# A minibinder for a DUF3144 domain-containing protein

The target is a DUF3144 domain-containing protein from Gammaproteobacteria.

Target sequence: MPEQDSEEFWKLSDQFINLANDLYEKTGDGRVGYALMYAAARFNAFIVASTAGDRGALADEKEEATEYFSGQYRKMFGENLTDYEENFDRYL

Starting minibinder: MREETKEAIREMAKTGDAEKMIAFGKGLVENPEVSEEEKEELREEIRELAKDPNFISKFLFFRALARVFKALGDQELYDFVKEQLRQ

Every structure and outcome here comes from computational prediction, and no binding was measured.

## The binder's fourth and fifth helices

The first step changed the binder's alanine 66 to lysine and leucine 85 to methionine, and the result was predicted to bind better. Ala66 had made no steady contact, whereas Lys66 formed a salt bridge with the target's Glu64. Residue 85 shifted from the target's Tyr68 to Glu64 as well. Binder Phe59 gained contact with target Glu61, though Arg67 and Lys82 on the binder lost their salt bridges. Either mutation could have helped, and the pair became the baseline.

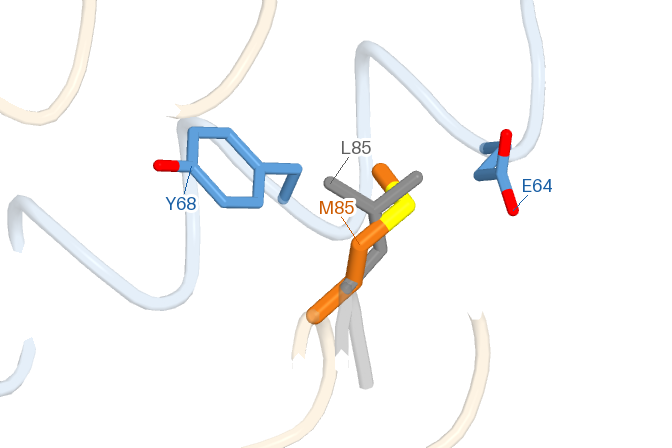
Leucine 85 to methionine near target Glu64 and Tyr68, with the old side chain gray, the new one orange and target residues blue. Only one of the repeated predictions is pictured each time, with dashes for its possible hydrogen bonds; the discussion ignores those that don't recur across predictions.

## The middle of helix 4

Changing threonine 5 to isoleucine and arginine 63 to leucine made predicted binding far worse. The binder could no longer be placed reliably. Thr5 had no steady contact, but Arg63 had hydrogen-bonded to the target's Val48 and Thr51, rested against Ala52 and formed a salt bridge with Glu61. Leucine's side chain cannot make those polar interactions, a plausible cause.

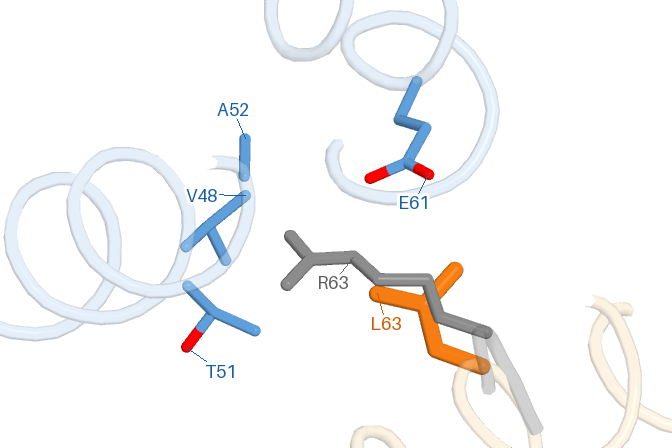
Arginine 63 to leucine, with target Val48, Thr51, Ala52 and Glu61.

Leucine 60 to histidine with arginine 63 to asparagine was also predicted to bind far worse, with no dependable placement. Leu60 had only grazed the target's Ile47 and Thr51. Asparagine can hydrogen-bond, but it may be too short to stand in for Arg63.

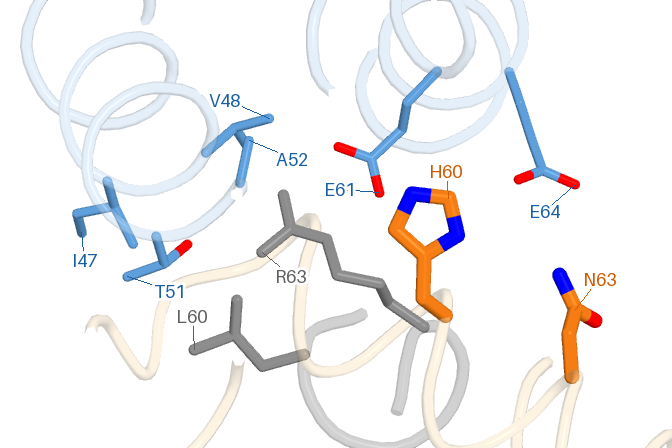
Arginine 63 to asparagine and leucine 60 to histidine, overlaid on the earlier pose near target Ile47, Thr51 and Glu61.

The next step took phenylalanine 59 to tyrosine and leucine 60 to alanine, and predicted binding fell sharply. Phe59 had nestled among the target's Val48, Glu61, Ala65, Tyr68 and Phe69. That mostly nonpolar patch may have no room for a hydroxyl, though the uncertain pose could not confirm this.

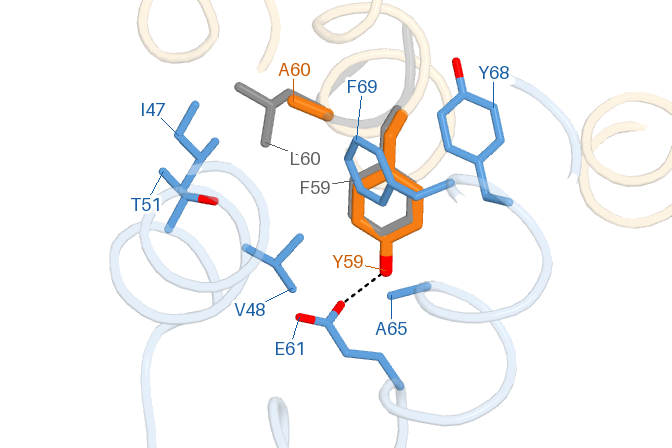
Phenylalanine 59 to tyrosine and leucine 60 to alanine, near target Ile47, Val48, Tyr68 and Phe69.

Phenylalanine 59 to alanine plus lysine 82 to alanine gave a design predicted to bind far worse. Its position on the target was unresolved. Lys82 had merely brushed the target's Glu64, so removing the well-packed ring was the likelier cause.

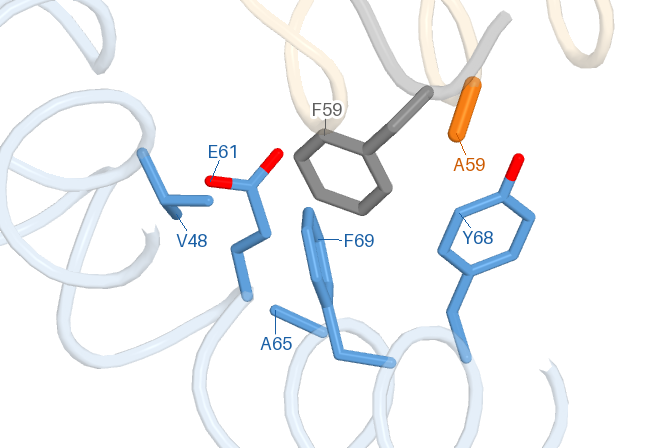
Phenylalanine 59 to alanine, superimposed on the earlier pose with target Val48, Ala65, Tyr68 and Phe69.

With leucine 60 to methionine and lysine 66 to tyrosine, the binder was predicted to bind worse. No trustworthy pose emerged. Methionine kept the marginal position 60 hydrophobic, but tyrosine lacks the charge that had paired Lys66 with the target's Glu64.

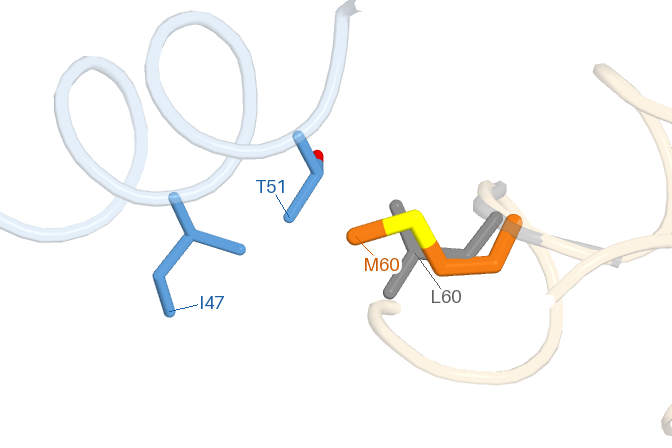
Leucine 60 to methionine beside target Ile47 and Thr51.

Arginine 63 to glutamine, paired with methionine 85 to isoleucine, was predicted to bind far worse and left the docking uncertain. Glutamine is shorter than arginine and cannot form its salt bridge to the target's Glu61. Branched isoleucine may also have fitted against Glu64 less well than flexible methionine.

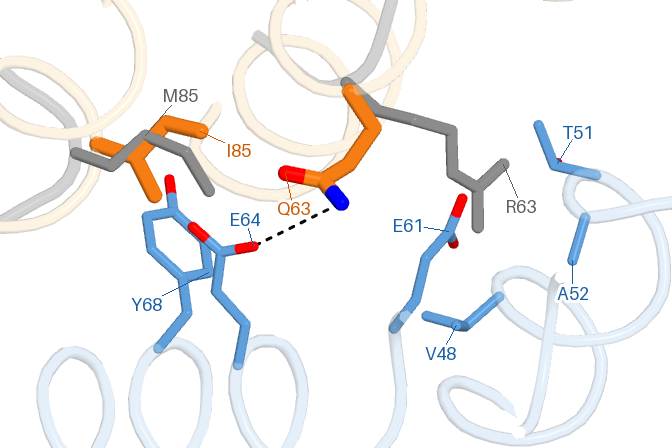
Arginine 63 to glutamine and methionine 85 to isoleucine, with target Thr51, Glu61, Glu64 and Tyr68.

Changing isoleucine 56 to threonine and lysine 66 to arginine led to worse predicted binding, again without a reliable pose. Ile56 had lain against the target's Asn44, Ile47 and Phe69. Since arginine kept the charge at 66, a smaller, more polar residue at 56 was the more natural suspect.

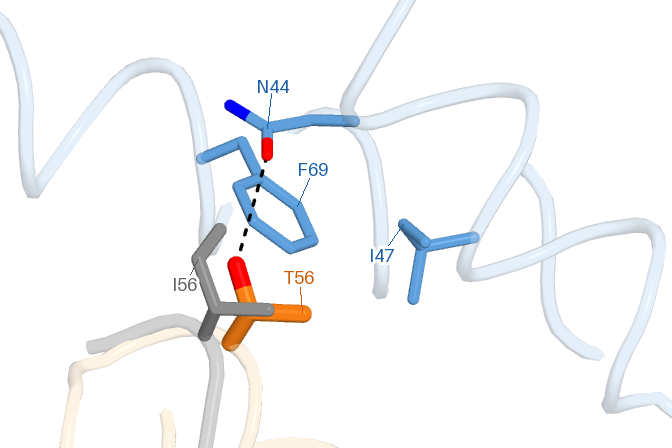
Isoleucine 56 to threonine among target Asn44, Ile47 and Phe69.

Phenylalanine 59 to valine with arginine 63 to histidine was predicted to bind far worse. The binder found no convincing position. Both replacements are shorter, and probably neither could span the target surface its predecessor had covered around Val48.

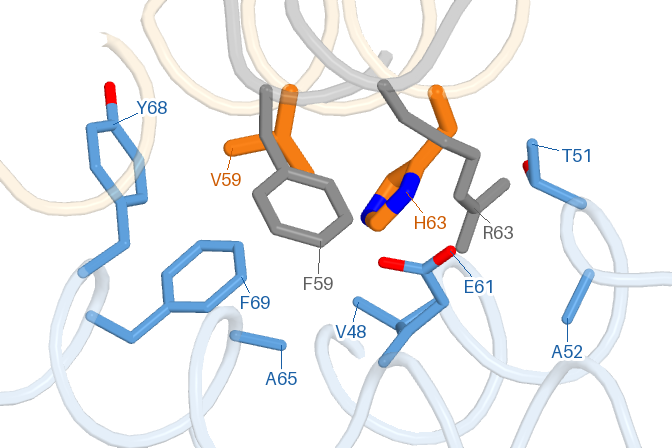
Arginine 63 to histidine and phenylalanine 59 to valine, near target Val48, Thr51, Glu61 and Phe69.

After lysine 58 to isoleucine and arginine 63 to tryptophan, predicted binding was about the same. Residue 58 only skimmed the target's Tyr68 in either form. Trp63 gave up arginine's hydrogen bonds and salt bridge but lay against the target's Val48, Thr51, Ala52 and Glu61. Meanwhile, binder Lys66 picked up a salt bridge to Glu61, and Leu60 settled against Thr51. A large ring may thus offset lost polar bonds, particularly if a neighbor takes over the charge pairing. The baseline stayed as it was.

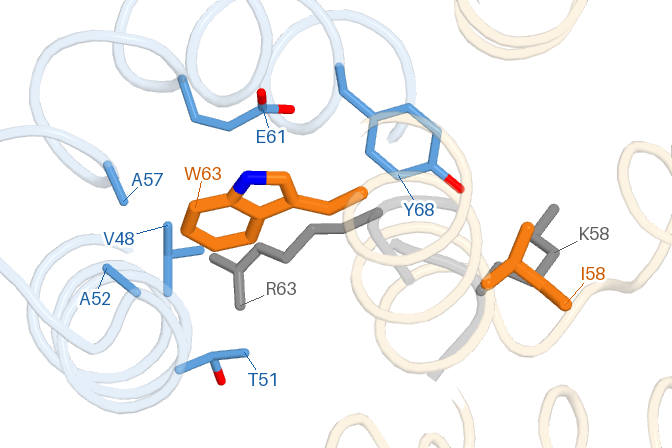
Arginine 63 to tryptophan and lysine 58 to isoleucine, with target Val48, Thr51, Ala52, Glu61 and Tyr68.

## The start of helix 4

Phenylalanine 55 to methionine together with phenylalanine 59 to isoleucine was predicted to bind far worse. Phe55 had touched the target's Tyr68, Phe69, Gln72 and Met76, with a backbone hydrogen bond to Tyr68. The pose became unreliable although both replacements were hydrophobic, suggesting that ring shape matters at one or both sites.

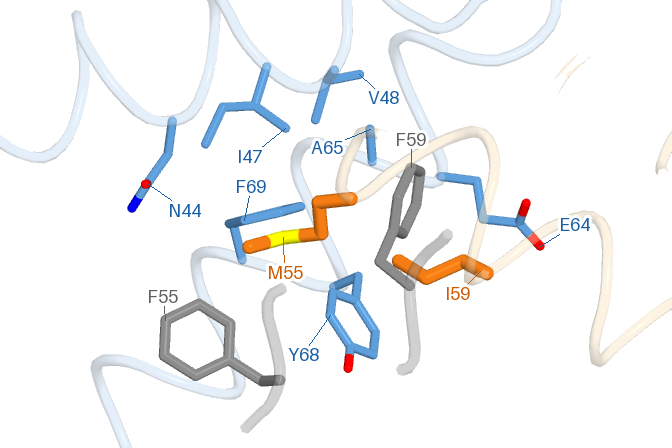
Phenylalanine 55 to methionine and phenylalanine 59 to isoleucine, laid over the earlier pose near target Val48, Tyr68 and Phe69.

Predicted binding was worse with phenylalanine 55 to glutamine and lysine 66 to glutamate. The placement was doubtful, but the chemistry suggests two problems: a polar group facing the target's aromatic rings, and a negative charge facing its Glu64.

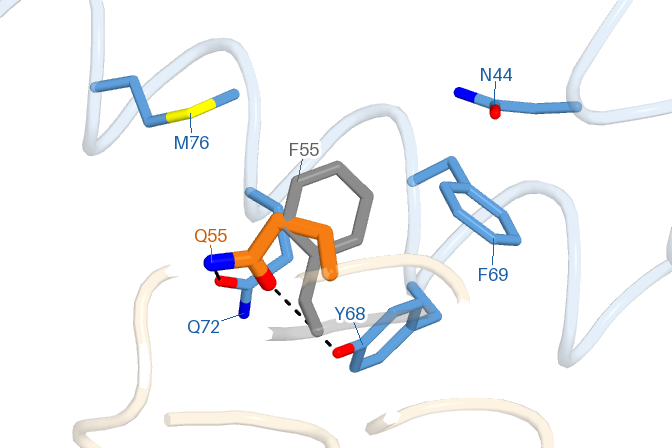
Phenylalanine 55 to glutamine, with target Tyr68, Phe69, Gln72 and Met76.

Phenylalanine 55 to arginine and arginine 63 to methionine produced far worse predicted binding and no credible pose. Position 55 traded its ring for a charge, while methionine offered neither arginine's polar tip nor tryptophan's broad face.

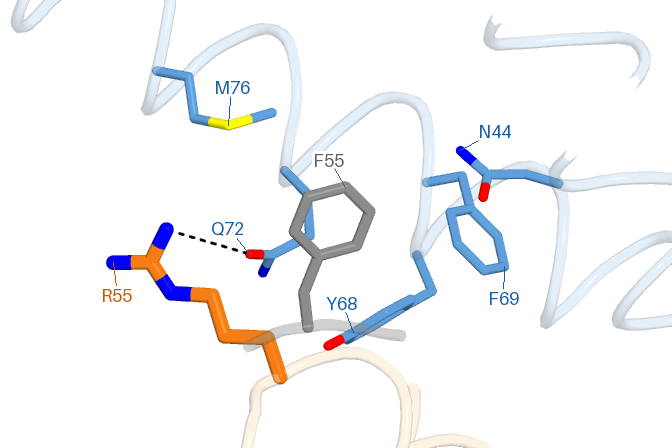
Phenylalanine 55 to arginine near target Tyr68, Phe69, Gln72 and Met76.

## The two ends of the binder

Methionine 1 to glycine with valine 81 to isoleucine was predicted to bind better and became the new baseline. Neither position touched the target steadily, before or after, so any effect was presumably indirect. Binder Lys82 regained its salt bridge to target Glu64, and Arg86 gained contact with target Glu67. Some packing against the target's Asn44 and Glu61 was lost.

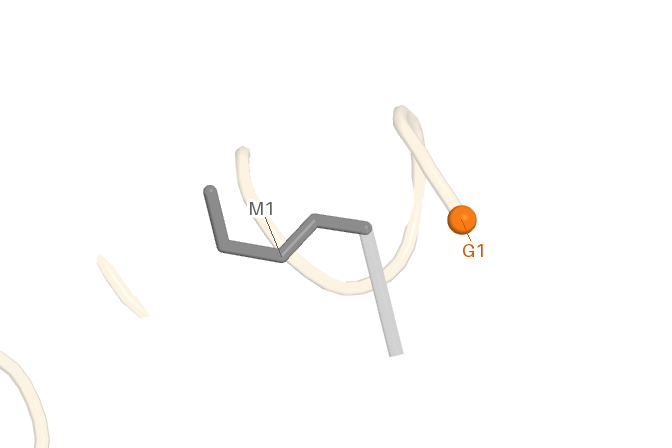
Methionine 1 to glycine, with the old binder laid onto the new pose and no target residue close enough to draw.

Serine 57 to methionine and arginine 86 to lysine made the design worse in predicted binding. Residue 57 had no steady contact either way. Arg86 had lain along the target's Glu63, Glu64 and Glu67, forming a salt bridge with Glu63, but Lys86 only grazed the target's Lys75. Binder Lys82 also let go of Glu64, and new packing against Glu61 and Tyr68 apparently did not compensate.

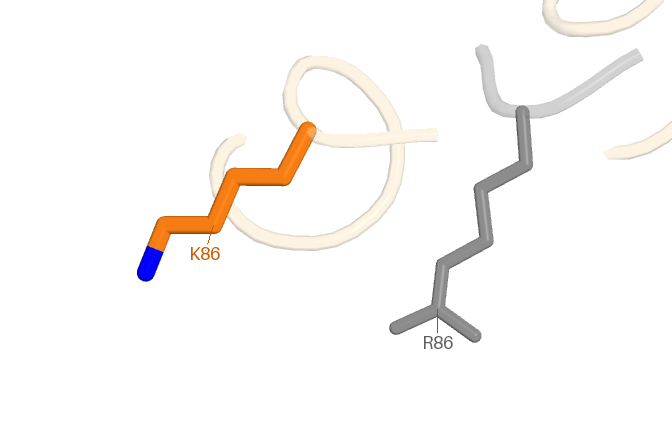
Arginine 86 to lysine, with the old binder overlaid on the new pose and no target residue near enough to show.

Alanine 13 to valine, also combined with arginine 86 to lysine, was predicted to bind better, and both mutations joined the baseline. This time Lys86 kept arginine's contacts, including the salt bridge to the target's Glu63, so lysine alone was unlikely to explain the previous setback. Residue 13 made no steady contact before or after, and the contacts do not account for the gain.

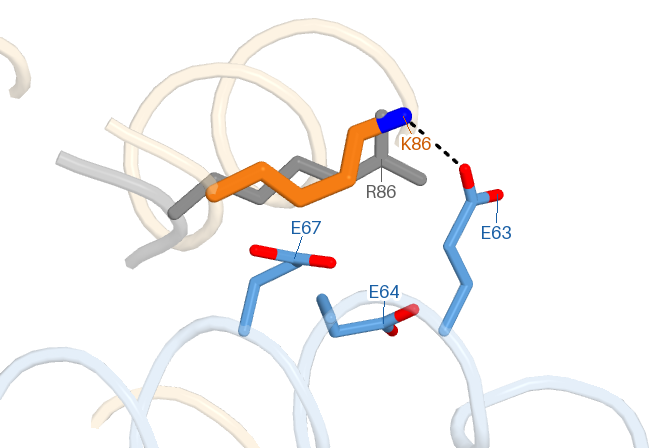
Arginine 86 to lysine beside target Glu63, Glu64 and Glu67.

## Along helix 4

Phenylalanine 62 to methionine with arginine 67 to isoleucine was predicted to bind far worse. Phe62 had leaned on the target's Tyr68, and Arg67 had hydrogen-bonded to the backbone of its Ala52. Neither replacement held a steady contact, so either loss could have mattered.

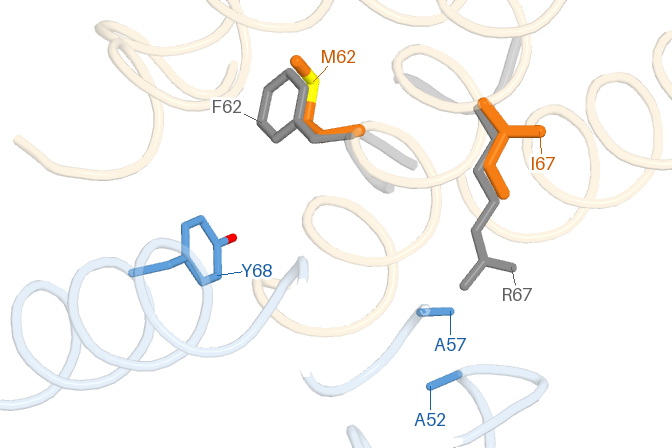
Arginine 67 to isoleucine and phenylalanine 62 to methionine, with target Ala52, Ala57 and Tyr68.

Phenylalanine 55 to tryptophan plus arginine 63 to glutamine gave far worse predicted binding, with no settled pose. The larger ring may have crowded the target's Tyr68 and Phe69, but glutamine at 63 had accompanied a large drop before, so tryptophan could not be judged alone.

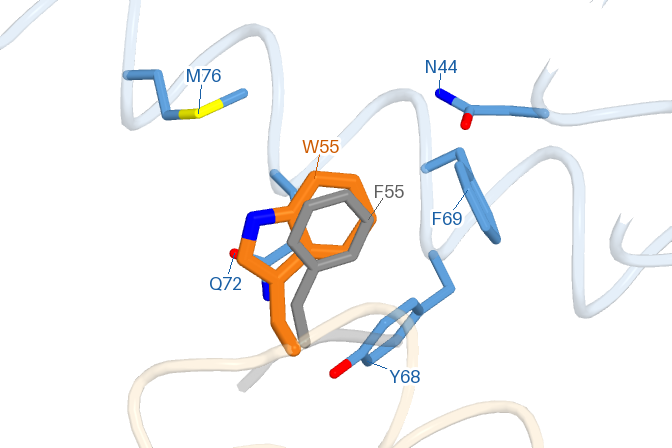
Phenylalanine 55 to tryptophan near target Tyr68, Phe69, Gln72 and Met76.

## What the target wants

The best design carried Gly1, Val13, Lys66, Ile81, Met85 and Lys86. It was predicted to bind far better than the start, with a confidently modelled interface.

Final sequence: GREETKEAIREMVKTGDAEKMIAFGKGLVENPEVSEEEKEELREEIRELAKDPNFISKFLFFRALKRVFKALGDQELYDFIKEQMKQ

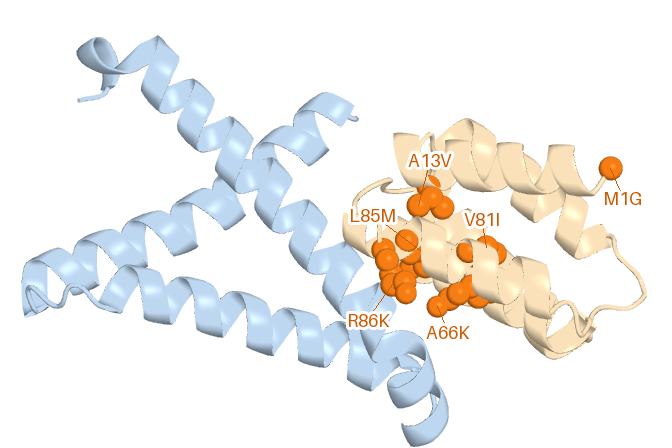
The final complex, with the target pale blue, the binder pale orange and side chains that differ from the start as orange spheres.

The predictions favor a hydrophobic core on binder helix 4: phenylalanines at 55, 59 and 62 around the target's Tyr68, and Ile56 against its Ile47 and Phe69. Position 63 appears to need a large side chain, either arginine bonding to the target's Val48, Thr51 and Glu61, or possibly tryptophan covering the same site. Arginine at 67 adds a hydrogen bond to the target's Ala52 backbone.

Beside that core, the predictions favor positive charge facing the target's acidic stretch. Binder Lys70 paired with Asp60, Lys66 and Lys82 with Glu64, and lysine or arginine at 86 with Glu63, while Met85 rested against Glu64.

They argue against replacing the phenylalanines, making 56 polar, shrinking 63 or removing the positive charge at 66. Because mutations always came in pairs, each of these single-position preferences remains an inference.